Editing a minibinder against bacterial peptide deformylase

Target, bacterial peptide deformylase: MKLDILAYPEESLKEVCSRVEEVTPELKEIIDNMIETMYEDDGVGLAAPQVGVQKRLIVIDPSGPKERTDLQVIINPEIVEKSSQKVDSEEACLSCPGFKCVIKRHETVTVTGTDPEGNDVRIEADDFLAIVLQHEIDHLDGTLIVDRVGRLKRAMYDKKVKKWLKSAGK

Starting binder: QSRLEREFDQLMADARRIASSWPQFSLREREEIVDELGRRLERIMAPYRGGDAEAIEEEMLDRLVDMLLEAEAR

In silico complex, binder last:
Amino acid sequence: MKLDILAYPEESLKEVCSRVEEVTPELKEIIDNMIETMYEDDGVGLAAPQVGVQKRLIVIDPSGPKERTDLQVIINPEIVEKSSQKVDSEEACLSCPGFKCVIKRHETVTVTGTDPEGNDVRIEADDFLAIVLQHEIDHLDGTLIVDRVGRLKRAMYDKKVKKWLKSAGK
Amino acid sequence: QSRLEREFDQLMADARRIASSWPQFSLREREEIVDELGRRLERIMAPYRGGDAEAIEEEMLDRLVDMLLEAEAR
């Protein structure tokens, strides 16, 4: 089932998510729905809070919605290593419609967590994968890409969003 | 005409010139421009922080936002 994606300025997007204590049948259904939602919306990553689930759970596939060859589901992901070097990253987010930005990300990260079967996961990531992981883990801490840009860029987007909400909320 | 008003008028004039060429800038260049304009406004306002200065800064930020959004729409 495709889930609705919550969009800025939804307050729940700013909450810090809880750890997953157990992989229940309900959580597995959420995971399956998140995967479908990510691909249908042409995303390469999705975090549980974007679909209203306040759990530390992400799904990613840097190969994209056409290839679908590199799907990973990571429960309780944690960045345990990160490079001192940072790179410019051009990013957009399904929860920030119409917003694109350039922000600094660590060039490499190492992420740990578990998969839905309870196996340990360790990913030493660079390039696009490193960016996707950092982006999705930010969501679990209530951070959006709009929170990583300067005051003027943020204010420009806020004004656009205000106009869109006014038009939609007639 | 106060020094604050002249410095803000200069900022707005510079921003208008930049906005006239807006489509020529890459995403990265636009990000850098927006960051610099925002920092320049902060520097202009810094000596006046306290009292009514915050309301003035918010109004000036809003005017800068409106000009840049209008440039994007063209």

All structures and outcomes described here came from structure prediction, and none from a binding experiment.

Round 1. L68F, in the binder's third helix, was predicted to be advantageous. Leu68 had rested against Leu152 and Met156 on a target helix, whereas Phe68 kept only Met156. The contacts alone did not explain the gain, though a broad aromatic ring may suit methionine's flexible, polarizable side chain. This design became the current lead.

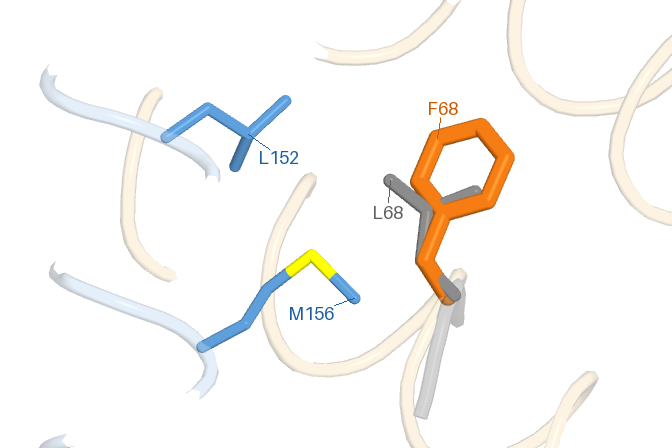
L68F near target Leu152 and Met156, with the old side chain gray, the new one orange and target residues blue. In every panel, a dashed line is a polar contact in that particular model; the description keeps to bonds found in a majority of the models.

Round 2. With L61R and E72K, both in the third helix, predicted binding was much weaker. Arg61 kept leucine's contacts with target Arg151, Leu152 and Ala155 but brought a positive charge close to Arg151. Lys72 turned a salt bridge with target Lys160 into another like-charge encounter. Binder Asp62 also lost its bridge to Lys159, and Leu69 its contact with Met156. Repulsion from this basic helix was the likely cause, though the edits were not separated. The current lead stayed.

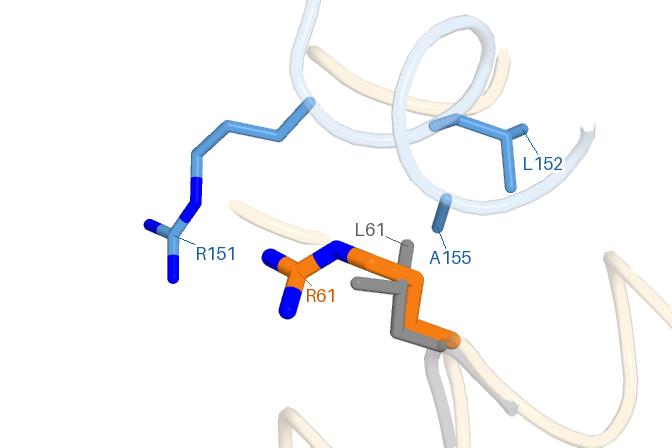
L61R beside target Arg151, Leu152 and Ala155.

Round 3. V34M with V65E was expected to reduce affinity sharply and was dropped. Met34, in the second helix, retained valine's contacts with target Leu152, Lys153 and Met156. Glu65, in the third, still lay against Ala155, Met156 and Lys159 and added a salt bridge to Lys159. Binder Leu27 and Asp62 gained contacts too, while Glu72 lost its bridge to Lys160. These changes hardly accounted for so large a decline; crowding by methionine or a carboxylate against nonpolar surface might have contributed.

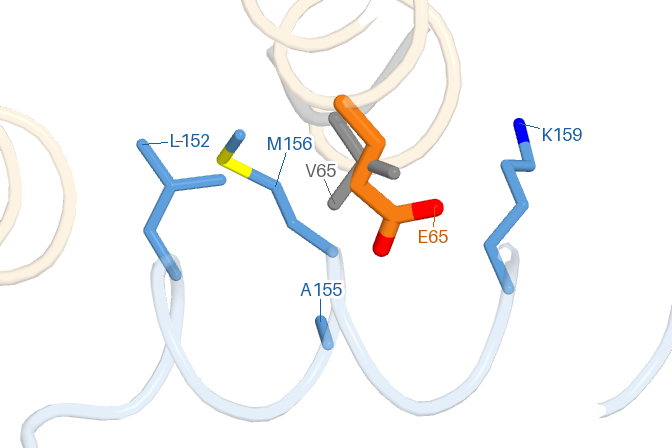
V65E among target Leu152, Ala155, Met156 and Lys159.

Round 4. D35M and E57P gave a poorer predicted binder than the current lead and were not kept. Asp35, in the second helix, had only grazed target Gly150, and Met35 found no steady partner. Pro57 gave up glutamate's salt bridge to target Arg151. That lost charge pair was the simplest explanation, although proline might also have disturbed the third helix, and Met35 could not be cleared.

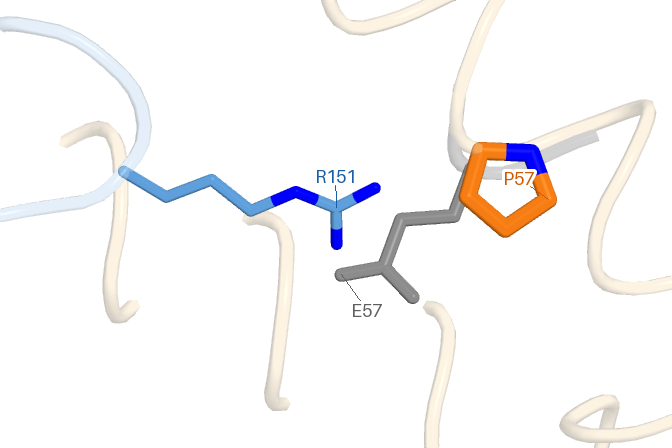
E57P near target Arg151.

Round 5. E31F, in the second helix, was predicted to be damaging, so the current lead stood. Glu31 had lain against target Cys101, Val102 and Lys153, forming a salt bridge with the lysine. Phe31 kept Val102 and reached Val149 but lost the other two. A new hydrophobic contact apparently could not replace an acid that both fitted between the target's strand and helix and paired with a charge there.

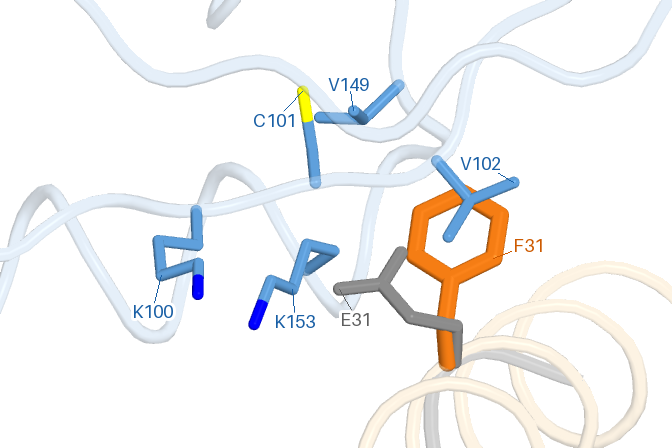
E31F with target Lys100, Cys101, Val102, Val149 and Lys153.

Round 6. L61E with D62P was inferior by the score and was set aside. Glu61 formed a salt bridge with target Arg151 but gave up leucine's packing against Arg151, Leu152 and Ala155. Pro62 lost the bridge to Lys159 and, lacking an amide hydrogen, may have strained the third helix. Elsewhere, binder Asp35 gained a hydrogen bond to the Gly150 backbone, while binder Arg49 came unfavorably near Arg151. Neither charge tried at position 61 had helped, consistent with a nonpolar preference, but each had a companion edit.

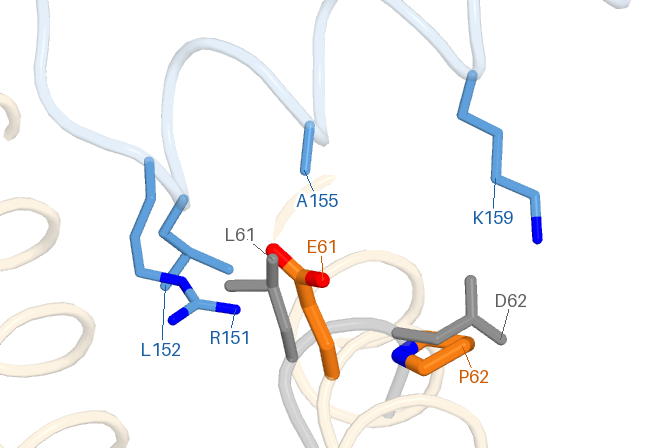
L61E and D62P with target Arg151, Leu152, Ala155 and Lys159.

Round 7. V65W and E72L were predicted to be severely damaging, leaving the current lead unchanged. The variant could not be placed reliably on the target, so its contacts were unknown. Tryptophan may have been too large for Val65's place against target Ala155, Met156 and Lys159, and leucine could not reproduce Glu72's salt bridge to Lys160.

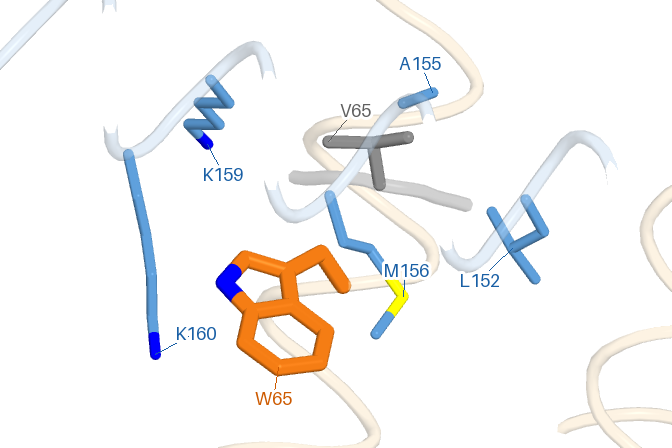
V65W with target Leu152, Ala155, Met156, Lys159 and Lys160.

Round 8. Predicted binding was far weaker with L27Y and V65D, and both were discarded. Again no trustworthy binding arrangement emerged. In the current lead, Leu27 of the second helix touched target Glu90; what tyrosine did there could not be read. Asp65 would have put a short, charged side chain against target Ala155 and Met156, a plausible liability that echoed round 3 without being isolated.

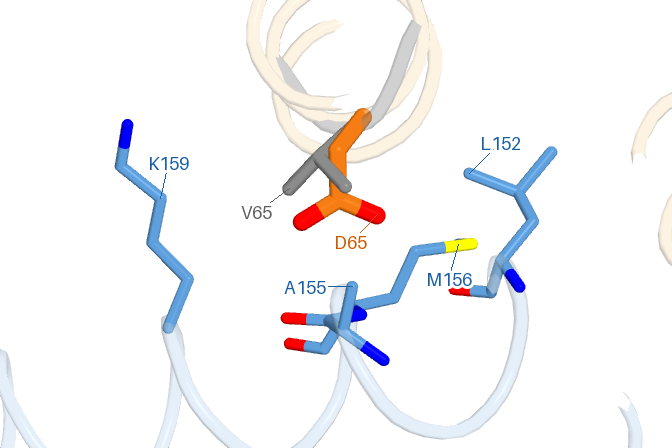
V65D, with the variant laid onto the earlier design's pose, near target Leu152, Ala155, Met156 and Lys159.

Round 9. L64G with E72W made a much poorer predicted binder and was not carried forward. Its position on the target was too uncertain to assign contacts. Glycine removed the side chain that had met target Leu152 and probably loosened the third helix, while tryptophan removed the acid facing Lys160. Every replacement of binder Glu72 so far had accompanied a large decline, though always alongside another edit.

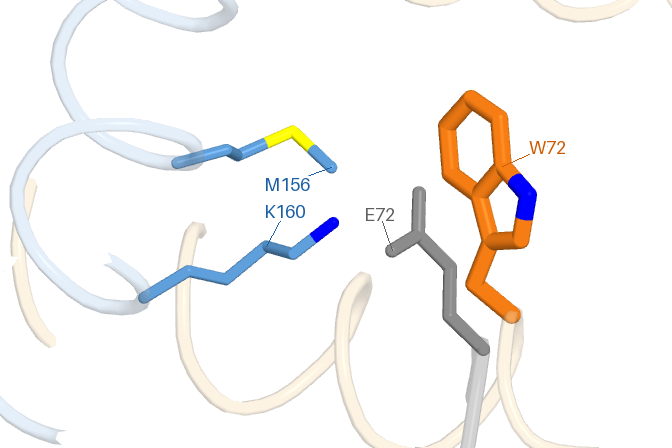
E72W near target Met156 and Lys160.

Round 10. L37I, in the second helix, was predicted to be tolerated, with essentially no change. Leu37 had only brushed target Leu152; Ile37 packed against it, and binder Phe68 now did too. A little more hydrophobic contact around Leu152 apparently added nothing useful, and the current lead kept leucine.

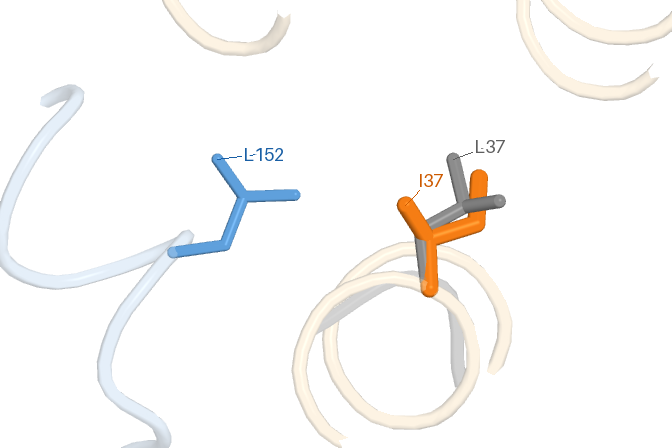
L37I beside target Leu152.

Round 11. D35E with L37M left predicted binding about the same and was not adopted. The longer Glu35 reached the backbone of target Gly150 with a hydrogen bond, while Met37 remained as marginal to Leu152 as leucine had been. Binder Phe68 gained Leu152, but Leu27 lost Glu90, and Glu31 lost its packing against Val102 and Lys153. Gains and losses may have cancelled.

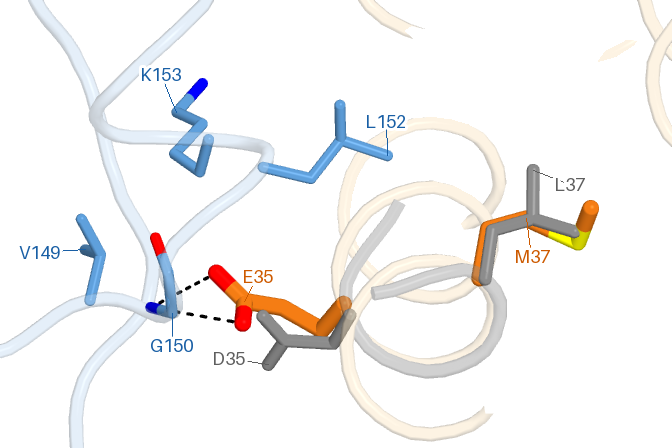
D35E and L37M with target Val149, Gly150, Leu152 and Lys153.

Round 12. L37E and G38S, both in the second helix, were expected to reduce affinity, and the current lead remained. Like their predecessors, both residues only skimmed target Leu152, with Ser38 also brushing Arg151. Binder Val65 and Phe68 actually gained contact with Leu152, so the contacts offered no clear explanation. Since isoleucine and methionine had been tolerated at 37, a charge there may have upset the binder's own packing, or serine may have fitted poorly at 38.

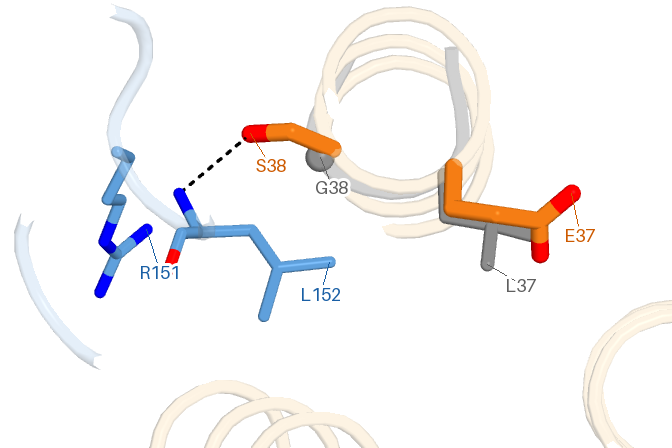
G38S and L37E near target Arg151 and Leu152.

Round 13. R28V was predicted to be neutral and was not retained. Arg28, in the second helix, had formed a salt bridge with target Asp88 in the starting design, but in the current lead it only grazed Asp88 and Val102. Val28 kept just the faint Val102 contact, so there had probably been little to lose.

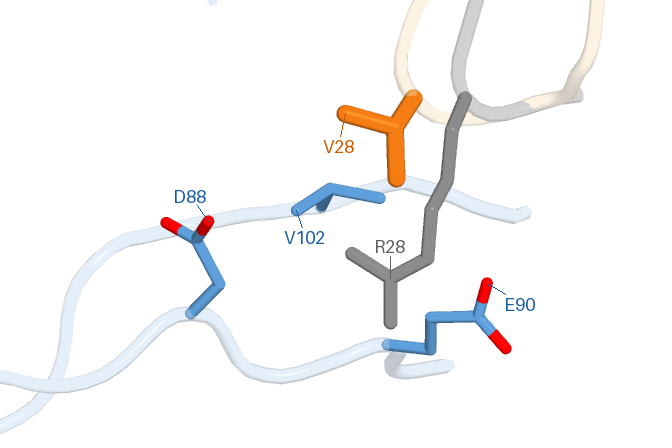
R28V with target Asp88, Glu90 and Val102.

Round 14. F68A was inferior by the score, and phenylalanine stayed. Ala68 still touched target Met156, and binder Glu72 now leaned on it too, while binder Arg49 approached the like-charged Arg151. With both leucine and alanine faring worse than phenylalanine, how fully Met156 was covered seemed to matter more than simply touching it.

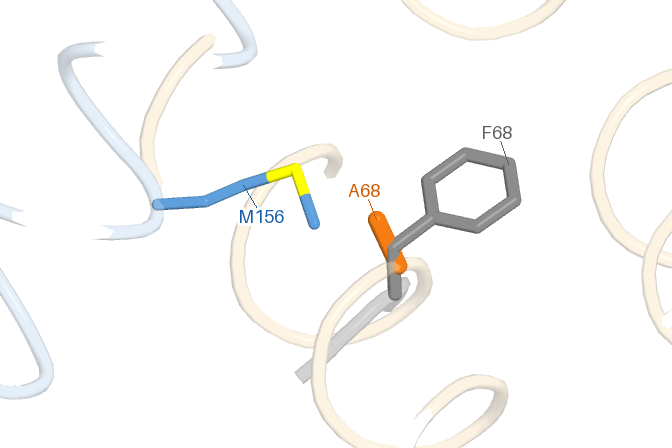
F68A beside target Met156.

Round 15. L27F with P47G was expected to enhance affinity, and the variant became the current lead. Leu27 had been touching only target Glu90, whereas Phe27 spread across Glu90, Lys100, Cys101 and Val102. Binder Arg28 also settled against Glu90 and Val102, forming a salt bridge with Glu90. Position 47, in the same helix, made no steady target contact as proline or glycine. The ring's wider footprint was the more visible explanation, but an effect of Gly47 on the binder's backbone could not be excluded.

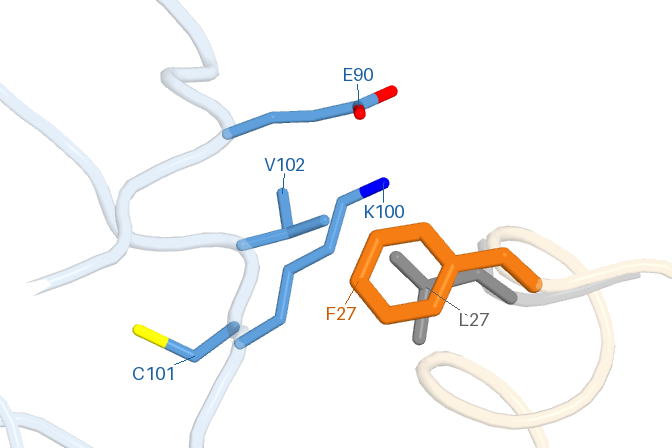
L27F with target Glu90, Lys100, Cys101 and Val102.

Round 16. G50P and V65A were predicted to be tolerated, with no clear gain, so the current lead held. Position 50, in a binder loop, had no steady target contact before or after. Ala65 preserved valine's contacts with target Ala155, Met156 and Lys159; binder Asp66 gained packing against Lys159, and Leu61 lost Ala155. Set beside the glutamate, aspartate and tryptophan variants, this suggested that position 65 suited a small nonpolar side chain.

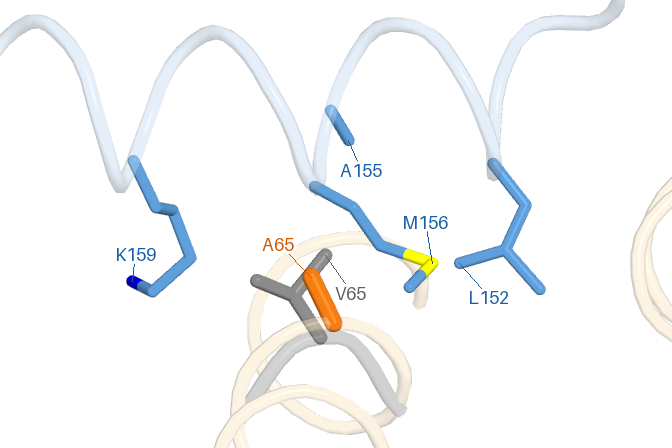
V65A with target Leu152, Ala155, Met156 and Lys159.

The best design overall was that of round 15, carrying L27F, P47G and L68F. It had a confidently modelled interface and was a far better predicted binder than the starting design.

Final binder: QSRLEREFDQLMADARRIASSWPQFSFREREEIVDELGRRLERIMAGYRGGDAEAIEEEMLDRLVDMFLEAEAR

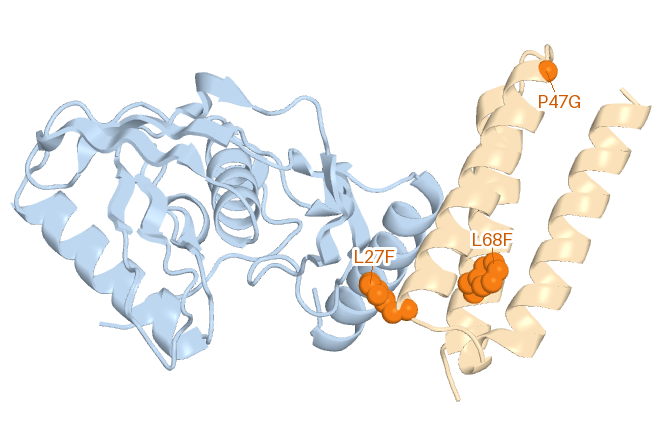
The whole final complex, with the target pale blue, the binder pale orange and side chains that differ from the start as orange spheres.

For this target, the predictions favored a nonpolar center bordered by acids. Binder Val34, Leu61, Leu64, Val65, Phe68 and Leu69 covered the target helix around Leu152, Ala155 and Met156, with phenylalanine preferred at 68 and valine or alanine suiting 65. Binder Glu31, Glu57, Asp62, Asp66 and Glu72 paired with that helix's basic residues: Lys153, Arg151, Lys159 (both aspartates) and Lys160, respectively. Of these acids, only Glu31 was tested alone. On the target's strands, the favored design placed Phe27 over Glu90 and Lys100 through Val102, with Arg28 bridging to Glu90.

The predictions argued against positive charges facing Arg151 or Lys160, removal of the bordering acids, charge at 37 or 61, charge or bulk at 65, and proline or glycine in the third helix, although these warnings rested mostly on paired edits. Extra contacts alone were a poor guide: variants that gained a salt bridge by replacing a well-packed nonpolar residue were weaker predicted binders.